Side-chain substitutions in a minibinder against GlcG

The site on GlcG, a protein from the Terrabacteria group, posed a mixed chemical problem. Its helices and loops set hydrophobic side chains among acidic and basic ones, so a binder had to cover nonpolar surface without stranding charges away from water. The binder had 67 residues, with two helices joined by a loop. All structures and outcomes here were computed predictions, untested by experiment.

Target sequence: MGTRRSWLGMVAGDSTAEHEGLEMTLSLETGRRIARFVHGAADRLHLRPLTVVVLDSGGHVVVAERSDFSPIGRFEIARGKAYGALALGMNSRAIMERGELQPQFVASATAALEGRVIPVPGGVLVDDSSGQLVGAVGVSGDTSDNDEAVAMEAIAAAGLKPRGARA

Starting binder: DKRREKLDKQYAETEKEIAELFAEVREDARRNGIVDEPDNPGPVYTPEQLKKLNKLMRRLIKIAQAR

In silico complex, binder last:
Amino acid sequence: MGTRRSWLGMVAGDSTAEHEGLEMTLSLETGRRIARFVHGAADRLHLRPLTVVVLDSGGHVVVAERSDFSPIGRFEIARGKAYGALALGMNSRAIMERGELQPQFVASATAALEGRVIPVPGGVLVDDSSGQLVGAVGVSGDTSDNDEAVAMEAIAAAGLKPRGARA
Amino acid sequence: DKRREKLDKQYAETEKEIAELFAEVREDARRNGIVDEPDNPGPVYTPEQLKKLNKLMRRLIKIAQAR
Repeated sequence: MGTRRSWLGMVAGDSTAEHEGLEMTLSLETGRRIARFVHGAADRLHLRPLTVVVLDSGGHVVVAERSDFSPIGRFEIARGKAYGALALGMNSRAIMERGELQPQFVASATAALEGRVIPVPGGVLVDDSSGQLVGAVGVSGDTSDNDEAVAMEAIAAAGLKPRGARA
Repeated sequence: DKRREKLDKQYAETEKEIAELFAEVREDARRNGIVDEPDNPGPVYTPEQLKKLNKLMRRLIKIAQAR
């Protein structure tokens, strides 16, 4: 049955598992679904115009969508929430909480990351169903608690796991 | 089927409760003259309202993941 084939595939699969891991990172299709769910939830929840940015696990933009009337600076804010979360390994809420206790660390990390940290809620790490980090979502435009709530809802609606949902 | 329909109904009900909470919080802020600022984690929510939001969000996410 395939234990021996599985072993041979597992040796090639070290490369294949690495490629499958890269293929399991956040795809364009998944990013579009997340963005669609953000805008849909914002409409049903009557939020102010949002900007959503979806990053893959490497911190590269997969999708960026700015609702009509969302100010253009919301891209940088939403991206910084998501990018800072990836770069520091914690949701932007946790970065905010860290900064309340250790403001010099967050200031230094922000400088080292060339300003790509926005330490308020709305940046949420995304795990796949196996628990592997596949990307991050950043939302800006309403209060930061609402931004985070919508990001988490959209990630879950897309079949992924929002990290920090207090599981 | 029937299980999914029940979960979809529970999801919609939970999202409606979240929408009602958002409306309550926004109205409270307007009534109290609190300037609601984008990306501000500030005092728009009372501690009780924030606790309620967190509970509703956990429930919503659990339902979404079970569907």

Each step modified the running best. Substituted residues belong to the binder, and the partners they touched to the target.

1. Glu15 to Thr, Arg26 to Ser, Asn40 to Gln and Leu50 to Gln were combined. Glu15 and Arg26 had formed salt bridges with target Arg44 and Asp142, respectively; the others made only glancing contacts. If tested, this variant was predicted to come out far behind the running best. It could not be placed reliably, perhaps because neutral side chains cannot preserve ion pairs.

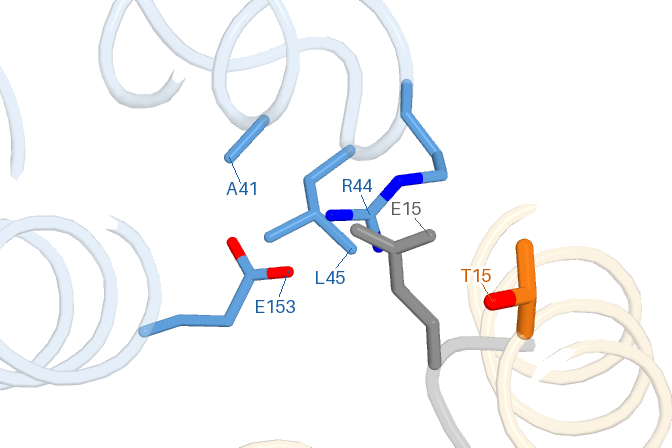
Glu15 to Thr near target Arg44, Leu45 and Glu153, with the old side chain gray, the new one orange and target residues blue. Dashes in these pictures mark polar contacts in a single prediction; the description keeps to bonds found in a majority of the models.

2. Glu15 to Ser accompanied Asp36 to Ile and Pro38 to Tyr. In the loop, Asp36 had paired with target Arg48, while Pro38 rested against Arg48 and Arg74. Predicted affinity worsened greatly. No dependable complex emerged; removing acids opposite arginines and loosening the loop were both possible causes.

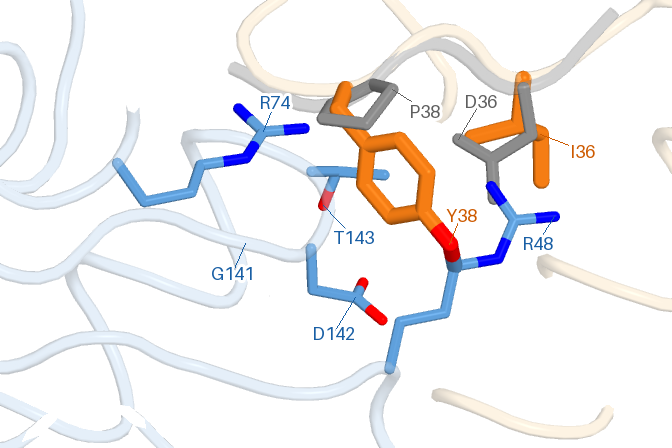
Pro38 to Tyr and Asp36 to Ile near target Arg48 and Arg74.

3. Tyr11 to Val, Glu15 to Ser and Arg26 to Lys came next. Tyr11, on the first helix, had hydrogen-bonded to target Glu153, and the others had formed salt bridges. This binder was expected to bind far less avidly than the running best. Its position was uncertain. Lysine kept the charge, but valine and serine probably could not reach the former partners.

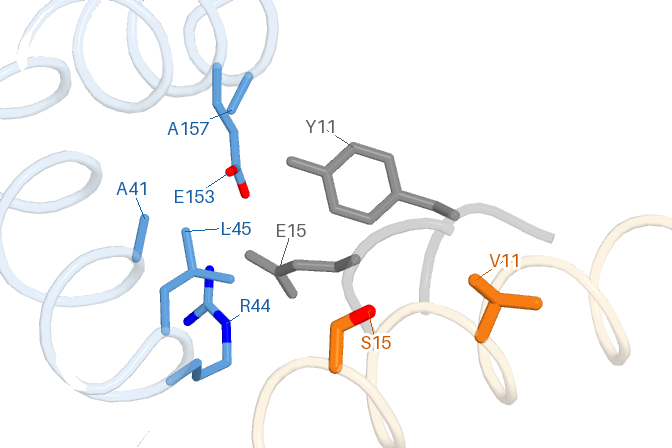
Glu15 to Ser and Tyr11 to Val, overlaid on the earlier pose, near target Arg44 and Glu153.

4. This step joined Asp36 to Asn, Asp39 to Leu, Pro41 to Ile and Arg58 to Leu. Asp36 had paired with target Arg48; Asp39 had bridged Arg74 and Lys81 and hydrogen-bonded to Ser140. Pro41 lay against Met96 and Val120, and Arg58 grazed Ala165 and Arg166. Computed affinity was greatly diminished, with no trustworthy placement. Leucine in Asp39's polar pocket was a plausible, though not isolated, cause.

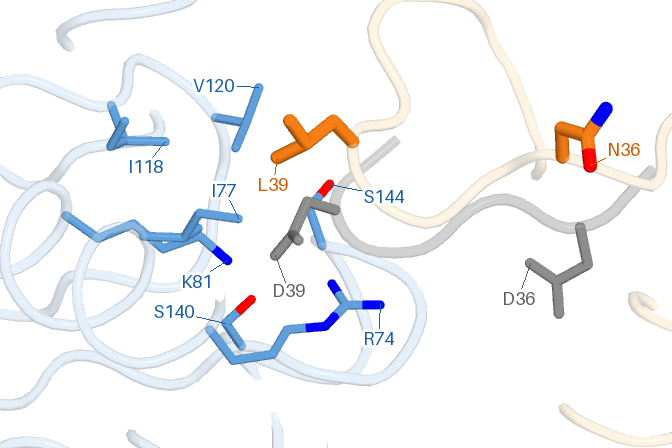
Asp39 to Leu and Asp36 to Asn, with target Arg74, Lys81 and Ser140.

5. Ile61 to Val was made alone, on the second helix, where isoleucine had touched target Ala156 and Pro162. Relative to the running best, the modelled interaction became much weaker, and its geometry was unresolved. The contacts did not explain so large an effect from one methyl group.

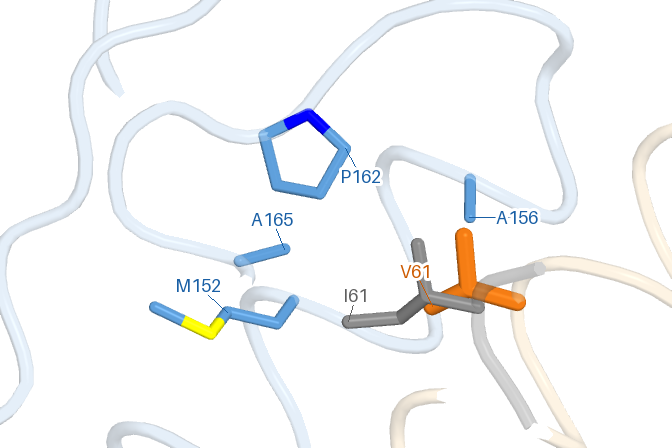
Ile61 to Val near target Ala156 and Pro162.

6. Glu15 to Asp, Ala19 to Met, Asp39 to Glu and Leu50 to Ile were combined. The acids had paired with the target's basic residues, Ala19 had touched target Leu45, and Leu50 had skimmed Asp145. The variant was predicted to fall far behind, without a settled binding mode. Charges were conserved, suggesting that side-chain length or bulk mattered.

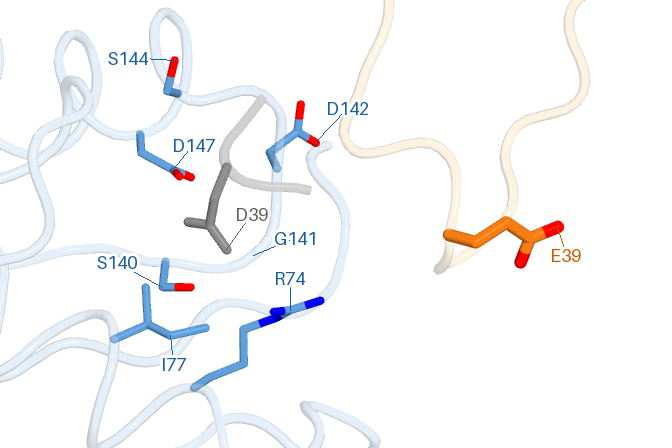
Asp39 to Glu, overlaid on the earlier pose, near target Arg74, Ser140 and Asp147.

7. Leu60 to Ile altered a second-helix residue lying against target Glu153. Predicted affinity improved, and this became the running best. Isoleucine kept the same partner, so any benefit presumably lay in subtler matters of shape.

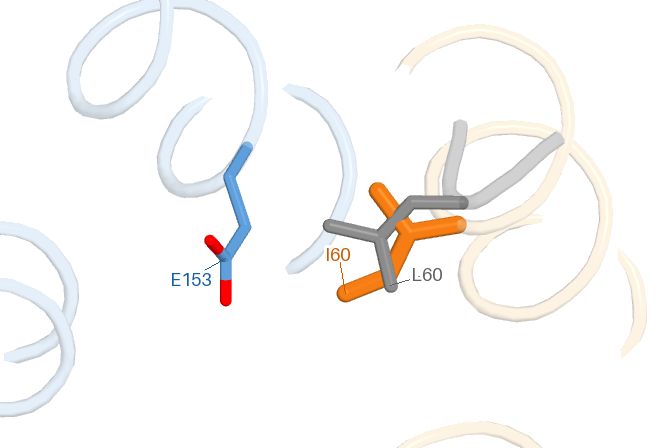
Leu60 to Ile beside target Glu153.

8. Asn40 to Ser, Met57 to Ile, Arg58 to Glu and Ile61 to Val followed. Asn40 had grazed target Thr143 and Ser144, and Arg58 had grazed Arg166; Met57 had touched Ala149 and Glu153, and Ile61 Ala156. This binder was expected to bind more avidly, and all four substitutions were carried forward. Ser40 made a backbone hydrogen bond to target Ser144, Ile57 met Ala149 and Met152, and Val61 reached Ala156, Pro162 and Ala165. Glu58 settled against Arg166, plausibly relieving repulsion. None could be credited alone, but valine's different fate in step 5 suggested dependence on its neighbours.

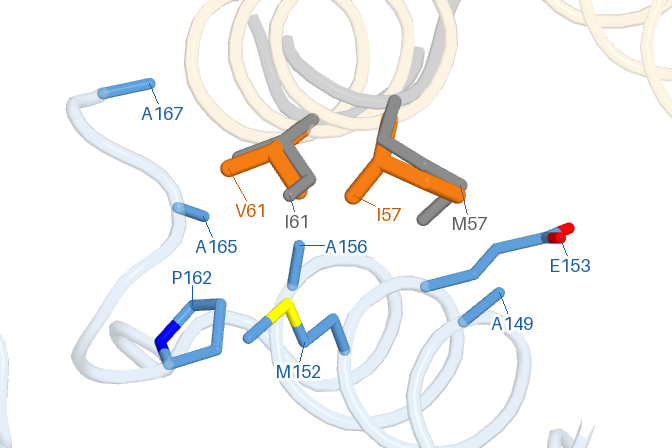
Ile61 to Val and Met57 to Ile near target Ala149, Met152, Ala156 and Pro162.

9. Tyr45 to Ser replaced a loop residue that had lain against target Asp145 and hydrogen-bonded to Asn146. Computed affinity dropped sharply. Serine hydrogen-bonded to Asp145 instead, and binder Glu15 lost contact with target Leu45. A hydroxyl apparently could not suffice without the ring's surface and reach.

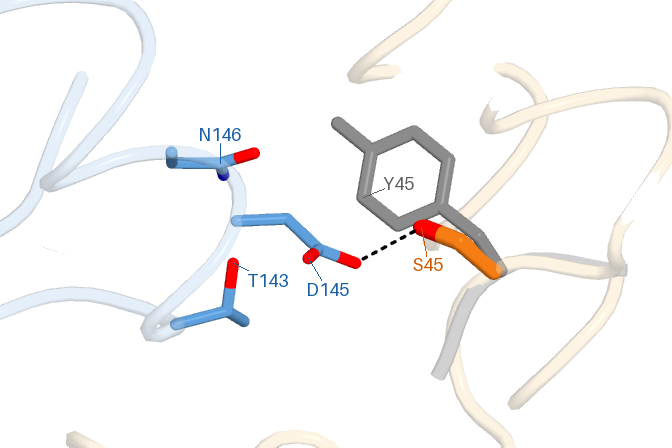
Tyr45 to Ser near target Asp145 and Asn146.

10. Val44 to Glu was joined by Asn54 to Gly and Ile63 to Leu. Only Val44 had touched the target, lightly, at Thr143. The modelled interaction became weaker. Glu44 lay more fully against Thr143 and binder Gly42 gained a backbone hydrogen bond to target Asp145, while binder Pro38 left Gly141. Positions 54 and 63 still lacked steady partners, but glycine may have destabilised the second helix.

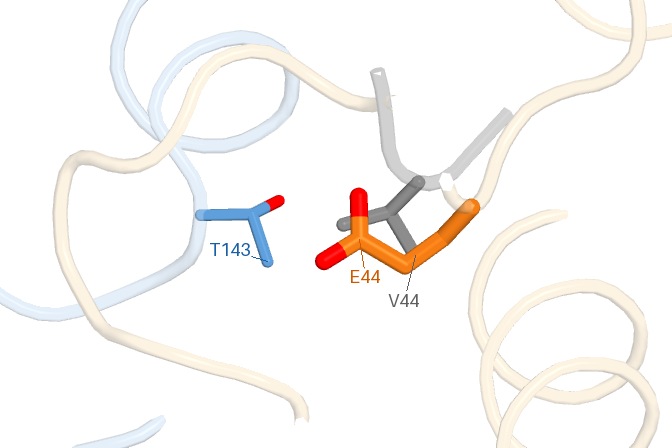
Val44 to Glu beside target Thr143.

11. Tyr45 to Leu again changed the residue contacting target Asp145 and Asn146. This variant was predicted to trail the running best by far, and no reliable complex was obtained. Together with serine, leucine suggested that the position needed both bulk and a far-reaching polar tip.

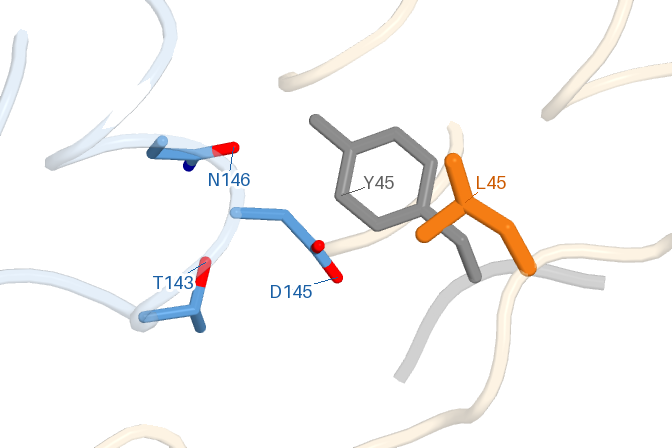
Tyr45 to Leu, overlaid on the earlier pose, near target Asp145 and Asn146.

12. Ile18 to Trp, Asp39 to Arg, Glu58 to Phe and Ala64 to Leu were combined. The old residues had met target Leu45, the Arg74 and Lys81 pair, Arg166 and Ala156, respectively. Predicted affinity worsened greatly, leaving the orientation undetermined. Arginine facing a basic pocket probably brought repulsion, and the larger hydrophobic residues may have crowded the interface.

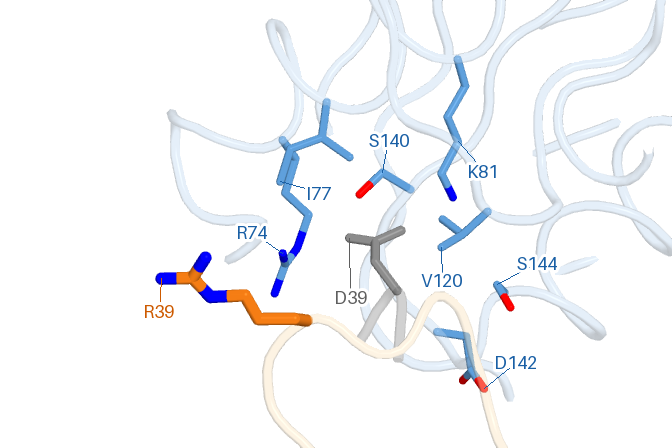
Asp39 to Arg, overlaid on the earlier pose, near target Arg74 and Lys81.

13. This step brought Phe22 to Met, Glu37 to Asp, Asp39 to Gln and Glu58 to His. Phe22 had covered target Leu45, Leu47 and Asn146, and Glu37 had brushed Arg48, Asp142 and Thr143; the other acids had faced basic residues. Binding was expected to be far less avid. The binder found no convincing position, possibly through losing both an aromatic ring and complementary charges.

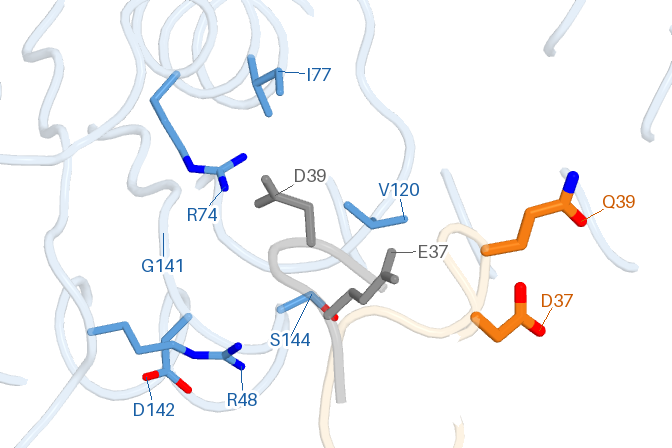
Asp39 to Gln and Glu37 to Asp, overlaid on the earlier pose, near target Arg48, Arg74 and Asp142.

14. Tyr11 to His, Phe22 to Val, Arg26 to Ala and Ala64 to Ser came next. Tyr11 had bonded to target Glu153, Phe22 had covered the leucines, Arg26 by now only skimmed His46 and Leu47, and Ala64 touched Ala156. Computed affinity was much diminished. Ser64 retained its partner, but His11 and Ala26 had none, and Val22 reached only target Leu45, which binder Glu15 and Ala19 no longer touched. Smaller side chains apparently loosened the first helix's hold.

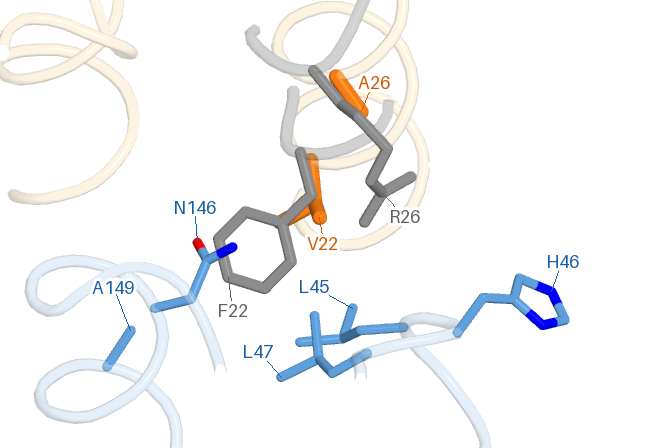
Phe22 to Val and Arg26 to Ala near target Leu45, His46 and Leu47.

15. Phe22 to Tyr, Tyr45 to Ile and Leu50 to Met were made together. Both aromatic residues had contacted target Asn146, while Leu50 grazed Arg93 and Asp145. The modelled interaction became much weaker, with no dependable arrangement. Losing Tyr45 could have sufficed, so tyrosine at position 22 could not be judged separately.

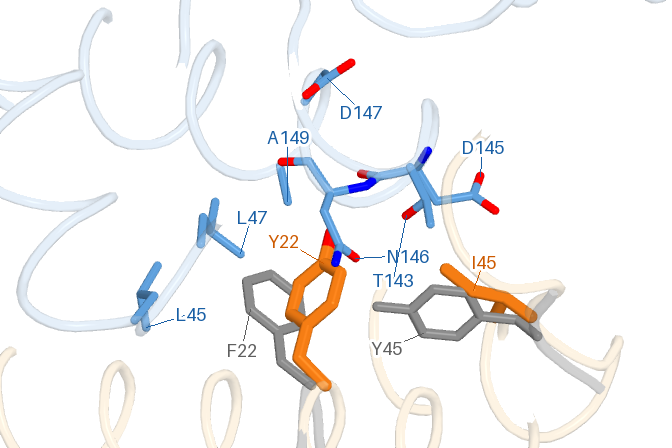
Phe22 to Tyr and Tyr45 to Ile, overlaid on the earlier pose, near target Leu45, Leu47 and Asn146.

16. Asp36 to Glu, Pro38 to Lys and Ala64 to Phe followed. Asp36 had paired with target Arg48, Pro38 had touched Arg48, Arg74 and Gly141, and Ala64 had faced Ala156. The variant was predicted to finish far behind, its placement uncertain. Lysine among arginines and a bulky ring in alanine's space were both plausible liabilities.

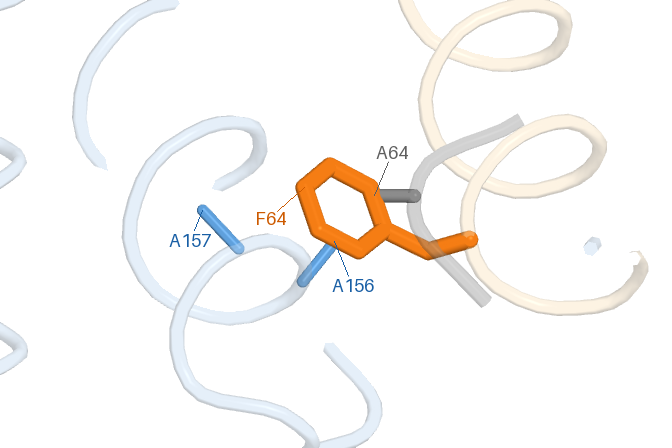
Ala64 to Phe, overlaid on the earlier pose, near target Ala156 and Ala157.

17. Asp36 to Pro, Val44 to Glu and Leu50 to Lys were combined. Asp36 had held target Arg48 by a salt bridge and a backbone hydrogen bond; Val44 had grazed Thr143, and Leu50 Arg93 and Asp145. Predicted affinity improved, and the substitutions were kept. Pro36 gave up the salt bridge but retained the backbone bond, perhaps stiffening the loop. Glu44 hydrogen-bonded to target Thr143, while Lys50 remained marginal beside Asp145. Their contributions were inseparable, and Glu44 had not ensured a gain in step 10.

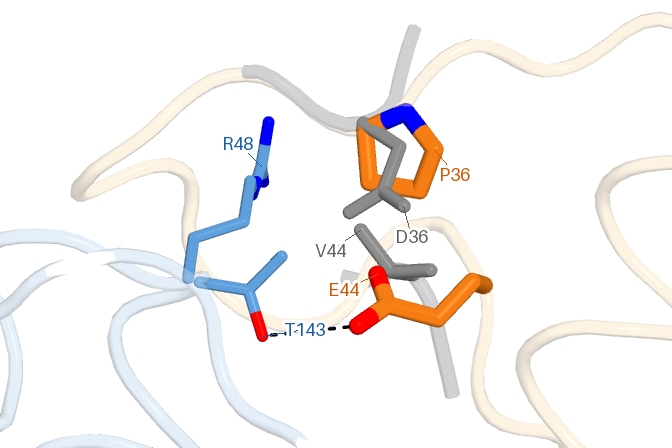
Asp36 to Pro and Val44 to Glu near target Arg48 and Thr143.

The best design overall carried the substitutions of steps 7, 8 and 17. It was predicted to bind far better than the starting binder, with a confidently modelled interface.

Final binder: DKRREKLDKQYAETEKEIAELFAEVREDARRNGIVPEPDSPGPEYTPEQKKKLNKLIERIVKIAQAR

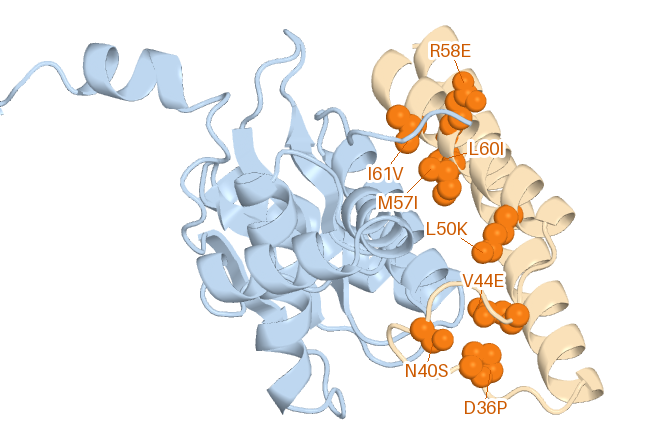
The final complex, with the target pale blue, the binder pale orange and side chains differing from the start as orange spheres.

The predictions favored a binder whose loop offered Tyr45 to target Asp145 and Asn146, the clearest requirement from single substitutions, and a short acid, Asp39, to Arg74, Lys81 and Ser140. Prolines at binder positions 36, 38 and 41 and hydrogen bonds from Ser40 and Glu44 completed the loop. On the first helix, they favored Ile18, Ala19 and aromatic Phe22 over the target's leucine patch, with Tyr11 reaching Glu153 and Glu15 pairing with Arg44. On the second, they favored compact hydrophobic residues at 57, 60, 61 and 64, and an acid at 58 beside target Arg166.

The predictions disfavored replacing binder Tyr45 with small or aliphatic residues. They also argued against altering Asp39 or Glu15, shrinking Phe22, replacing Pro38 or enlarging Ala64, although those changes were only ever made alongside others.